# Nanobody mutants against C. elegans C02B8.3

The target was the uncharacterized protein C02B8.3 from Caenorhabditis elegans.

Target sequence: MNAVQDAQDQLTKLIRCWEPIDSDDLSKGHTMSDPVYQLCSYMPSPKDYNKFHVNGVQMDSDDYTTILTMFANQLPGYAVLNVCLQEAFQFHKANHPSQVSLRCLCQRDGCNLPKTLTDFLDFNKGPIPAVNF

Starting nanobody, numbered sequentially along the chain: QLQLQESGPGLVKPSETLSLTCTVSGGSVSRRSRAWGWIRQPPGKGLEWIGHISYKRSPKYNPSLENRVTISVDTSKNQFSLKLSSVTAADTAVYYCARLFYGYGGELIFNYRGQGTLVTVSS

This is the structural model for those sequences.
Amino acid sequence: MNAVQDAQDQLTKLIRCWEPIDSDDLSKGHTMSDPVYQLCSYMPSPKDYNKFHVNGVQMDSDDYTTILTMFANQLPGYAVLNVCLQEAFQFHKANHPSQVSLRCLCQRDGCNLPKTLTDFLDFNKGPIPAVNF
Amino acid sequence: QLQLQESGPGLVKPSETLSLTCTVSGGSVSRRSRAWGWIRQPPGKGLEWIGHISYKRSPKYNPSLENRVTISVDTSKNQFSLKLSSVTAADTAVYYCARLFYGYGGELIFNYRGQGTLVTVSS
């Protein structure tokens, strides 16, 4: 089984994602969730690709609808493995700097590997191993 | 669409407790990957983070306020609230409730906020 078939097999399932043990203290490390998420999130630091944040994404927001359609496009021999977005959030008035993030989304079990950006990308090039038998 | 609406008294006397409620519609306060927080902007000053609460976690507060602040969630009403005790004129500000998520290294990203409500502390 290759990455294309693995991605297609998981397309409509709830998935497990890496998440922090404590979002307010990342030094406590990461754990694998139960299969409760539709997408996994990997956010590399724009200043240091060895730094990152990982979490799952639960369906409670329309801001992921367009991304979900990108994964749902099942052409023969084709799969989207990750979608990465550079997003800006205007919390202040327009004359203040926005918050900017880079957020990568993937739709396979444990796909948001809590390692460097390169390791995350390389991990997703093949079928994803079963994590907990 | 997600909507956040602040409610509570606009005038609070010194030494009393400021109490605000944020009502969430088009989303849920009990989602695993979301956090909900309070921010304020005193007149002529920058925004100040007050605190936040995430799914099944204890609240986290700004150290400068933590002795006076309580944030809580009511999942049955899809609301979260702020109580700030022993207020003074320095607590006069526009108060915002917000949804946030965690960025790289634990950075808080405020991706949605309410309109804000002015709370004046005055005799």

Every structure and outcome described here came from a model's prediction rather than from an experiment.

## CDR1 and CDR3

The first mutant changed the binder's S to G at position 33, R to Y at position 34 and I to A at position 109, and the modelled complex seemed more loosely bound. S33 had hydrogen-bonded to the backbone of target G56, R34 had formed a salt bridge with target D60, and I109 had rested against target F89 and Q99. The mutant could not be placed reliably, leaving the cause unclear. The starting design was kept.

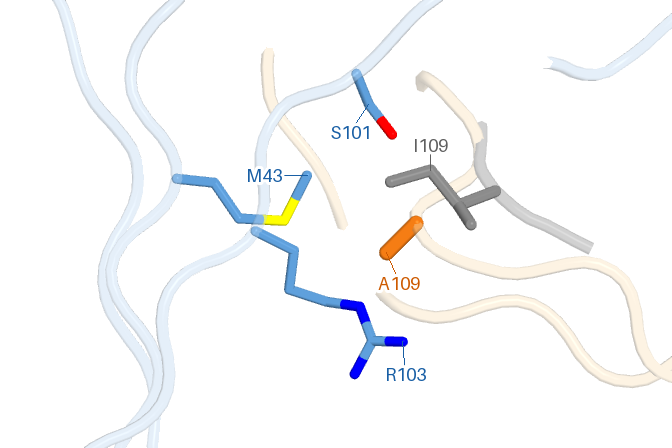
I to A at position 109 near target M43, S101 and R103, with the old binder laid onto the new pose (old side chain gray, new orange, target blue). In every panel, a dashed line is a polar contact in that particular model; the discussion ignores those that don't recur across predictions.

Under G to N at position 103, I to L at position 109 and N to D at position 111, the predicted interface became neither stronger nor weaker. The pose shifted: N103 only grazed the target, and L109 kept target Q99 but traded F89 for P46. Position 111 left target F89, and its new carboxylate paired with target R103 while sitting near the like-charged D62, effects that may have cancelled. None of these mutations was kept.

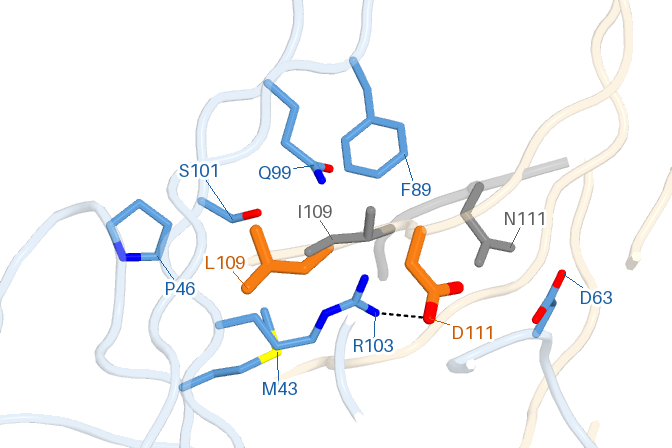
I to L at position 109 and N to D at position 111, with target P46, F89, Q99 and R103.

For S to G at position 33 alone, predicted binding was flat. The hydrogen bond to target G56 disappeared while binder R34 gained a salt bridge to target D63, suggesting that the serine was dispensable. The starting design remained the best so far.

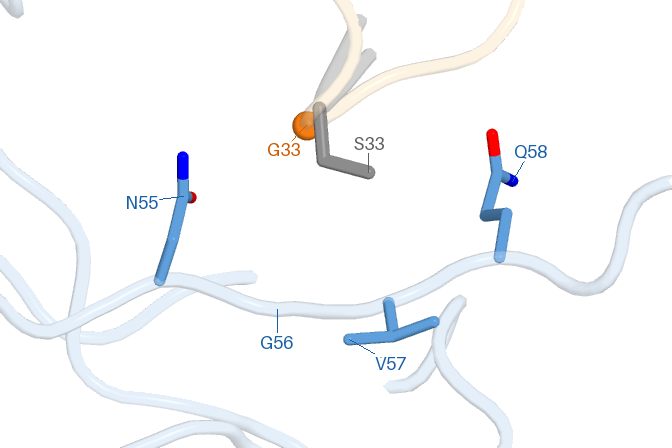
S to G at position 33, with target N55, G56, V57 and Q58.

## CDR1 and CDR2

With R to Y at position 34 and P to T at position 59, the modelled complex seemed more tightly bound. Y34 gave up the salt bridge to target D60 and only brushed V57, Q58 and D63. Position 59 had no steady contact either way, while binder Y96 newly met target F91. These contacts did not readily explain the gain, and neither mutation was tested alone. Both were carried forward.

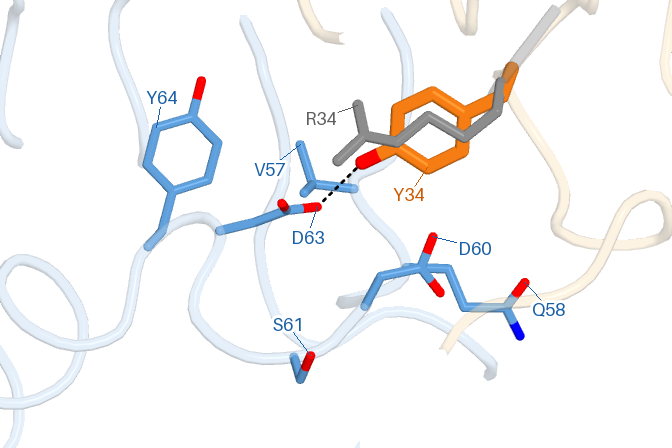
R to Y at position 34, with target V57, Q58, D60 and D63.

Under R to N at position 32, H to D at position 52 and I to W at position 109, the predicted interface became much weaker. R32 had paired with target E19 and contacted V36, Y37 and Q58. H52 had hydrogen-bonded to target D24, and I109 had lain against target F89. No dependable pose emerged, but a shorter residue at 32, an acid facing an acid and a bulky indole were all plausible causes. The mutant was dropped.

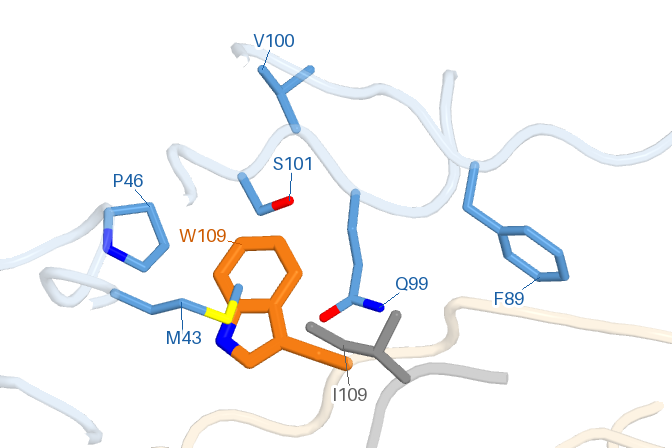
I to W at position 109, with target M43, P46, F89 and Q99.

## CDR1 along target N55 to D60, with CDR3

Predicted binding was flat for S to M at position 33 and Y to F at position 104. M33 replaced the hydrogen bond to target G56 with packing against G56 and V57. F104 covered target S45, P46 and F52 as the tyrosine had, suggesting that the ring mattered more than its hydroxyl. Neither mutation was retained.

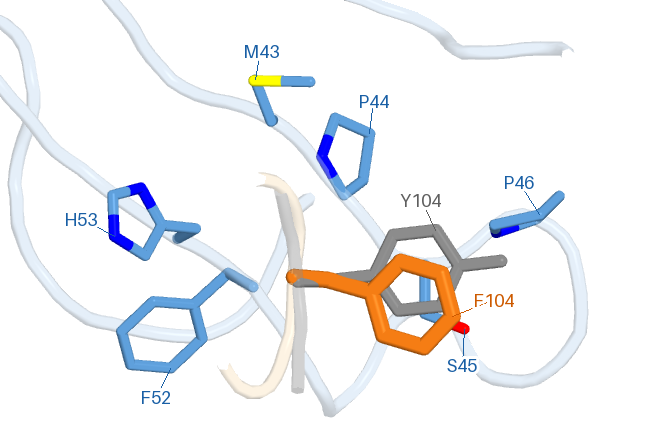
Y to F at position 104, with target S45, P46 and F52.

With R to S at position 31, S to N at position 33 and I to G at position 109, the modelled complex seemed far more loosely bound. R31 had engaged target Q58 and D60, S33 target N55 and G56, and I109 target F89. The new arrangement was uncertain, though trimming positions 31 and 109 may have removed packing from both loops at once. The best design so far was unchanged.

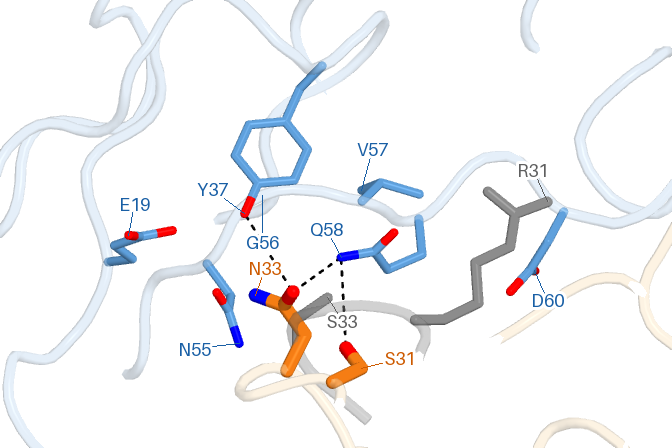
R to S at position 31 and S to N at position 33, with target N55, G56, Q58 and D60.

Under R to I at position 31, S to G at position 33 and A to L at position 35, the predicted interface became stronger. I31 lay against target Q58 and D60 without the former salt bridge, G33 hydrogen-bonded through its backbone to target N55, and position 35 still had no steady contact. Binder Y104 also reached target M43 and P44. No single mutation could be credited, and all three entered the best design so far.

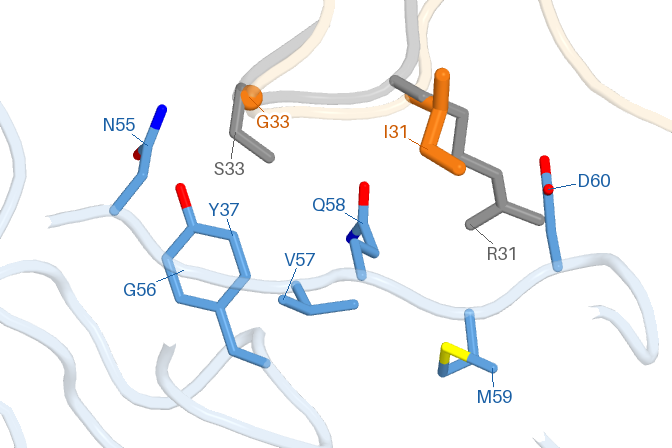
R to I at position 31 and S to G at position 33, with target N55, G56, Q58 and D60.

For I to T at position 31, the prediction was flat binding. Threonine, branched like isoleucine, preserved the packing against target Q58 and D60 and added a hydrogen bond to D60, without net benefit. I31 stayed.

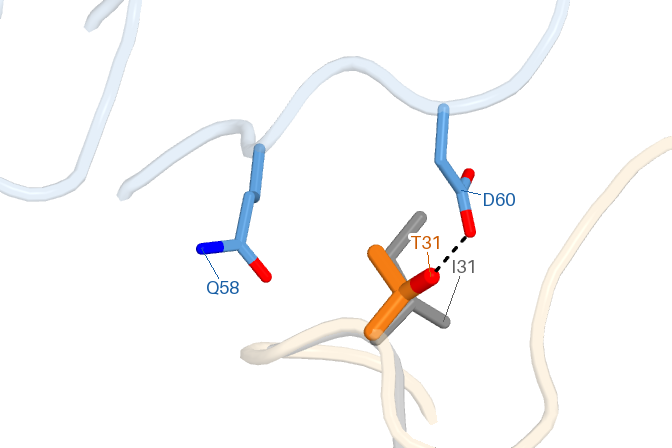
I to T at position 31, with target Q58 and D60.

With G to L at position 26 and I to H at position 109, the modelled complex seemed slightly more loosely bound. Position 26 only skimmed target D60 and S61 in either form. H109 kept target Q99 but lost F89, perhaps because a polar ring suited that nonpolar partner less well. Binder H52 and K60 also lost contact with target D24. The mutant was set aside.

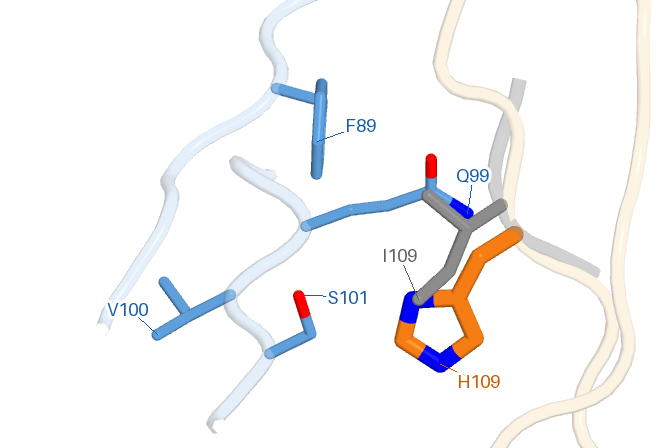
I to H at position 109, with target F89, Q99 and S101.

Under I to S at position 31, the predicted interface became much weaker. I31 had rested on target Q58 and D60, and the mutant had no trustworthy pose. Since threonine was tolerated, serine probably offered too little bulk rather than too much polarity. I31 was again retained.

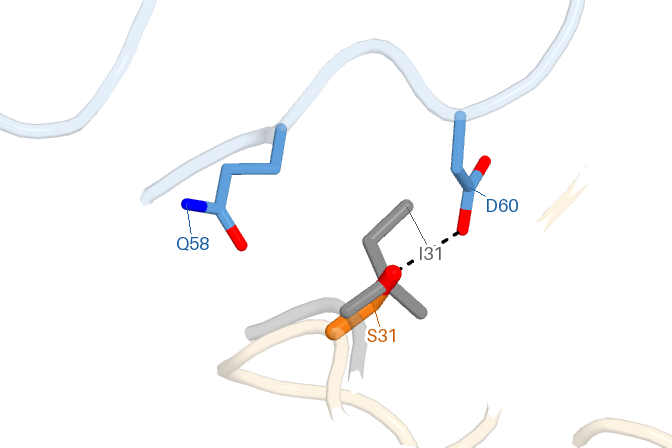
I to S at position 31, with target Q58 and D60.

## The target loops at D24 and Y37

For R to I at position 32 and H to Y at position 52, predicted binding was sharply down. R32 had stretched across target V36, Y37 and Q58, and H52 had hydrogen-bonded to target D24. Isoleucine may have lacked the reach, or tyrosine the room, but the mutations came together and the pose was unreliable. Both were discarded.

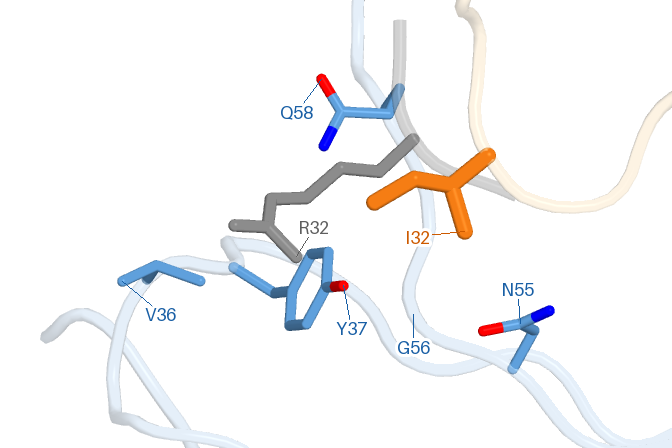
R to I at position 32, with target V36, Y37 and Q58.

## CDR3 on the target's strands

With G to N at position 103, the modelled complex seemed more tightly bound. Glycine had hardly reached target M43 and H53, whereas asparagine lay against M43 and hydrogen-bonded to the backbone of V100, plausibly anchoring the loop. Binder Y34 and E107 gained hydrogen bonds to target R103 and Q99, respectively. N103 had not made its new contacts in the earlier, shifted triple mutant, so context appeared to matter. The mutation was carried forward.

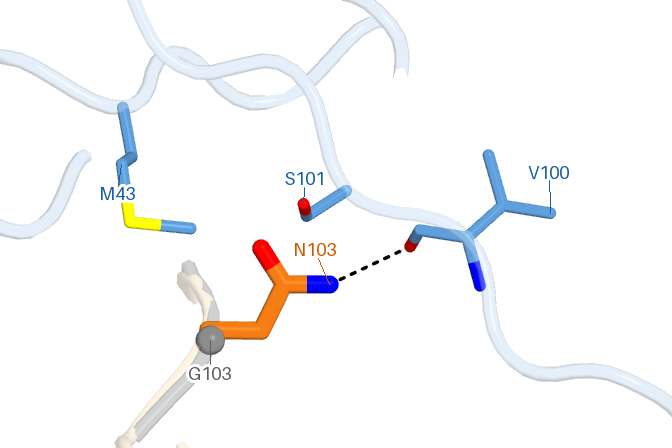
G to N at position 103, with target M43, V100 and S101.

Under N to D at position 111, the predicted interface became much weaker. N111 had sat against target F89, and the mutant could not be positioned with confidence. Repulsion from target D62 was one possible cause, which the shifted triple mutant might have offset through its salt bridge to target R103. N111 stayed.

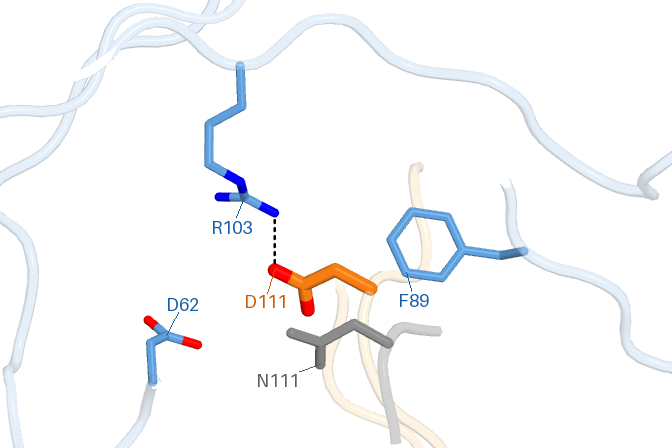
N to D at position 111, with target D62, F89 and R103.

## CDR2 near target S23

Predicted binding was flat for S to N at position 54. Serine had no steady contact and asparagine merely brushed target S23, consistent with a peripheral position. S54 was kept.

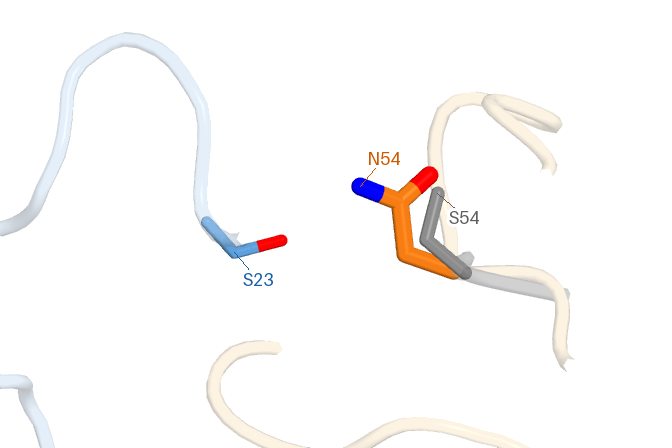
S to N at position 54, with target S23.

## The whole interface

The best design overall carried I31, G33, Y34, L35, T59 and N103. It had a confidently modelled interface and was predicted to bind far better than the start.

Final sequence: QLQLQESGPGLVKPSETLSLTCTVSGGSVSIRGYLWGWIRQPPGKGLEWIGHISYKRSTKYNPSLENRVTISVDTSKNQFSLKLSSVTAADTAVYYCARLFYNYGGELIFNYRGQGTLVTVSS

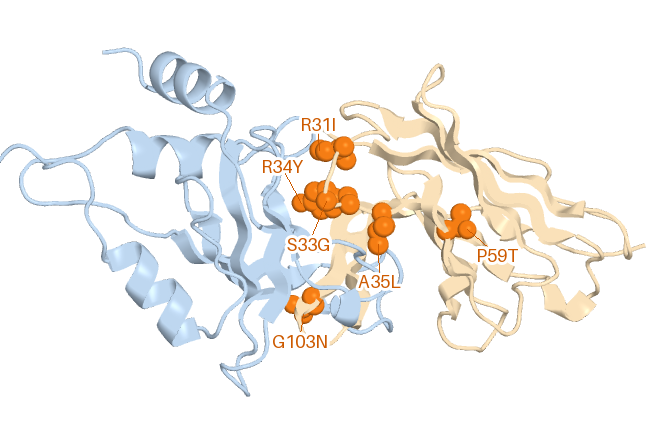
The final complex, with the target pale blue, the binder pale orange and side chains that differ from the start as orange spheres.

In CDR3, the predictions favored aromatic rings: F101 on target M43 and F89, Y102 on target D24 and H53, Y or F at 104 on target P46 and F52, and F110 on target F91. They also favored neutral amides at 103 and 111, an aliphatic residue at 109, and backbone hydrogen bonds from L108 and F110 to target Q99. Elsewhere they favored I or T at 31 against target Q58, the long R32 across target V36 and Y37, Y34 hydrogen-bonded to target D62 and R103, and H52 bonded to target D24.

The clearest things to avoid were serine at 31 and, in the final background, aspartate at 111. Replacing R32 and H52, or putting a tiny or aromatic residue at 109, also lowered predicted binding, although those mutations were only tried alongside others.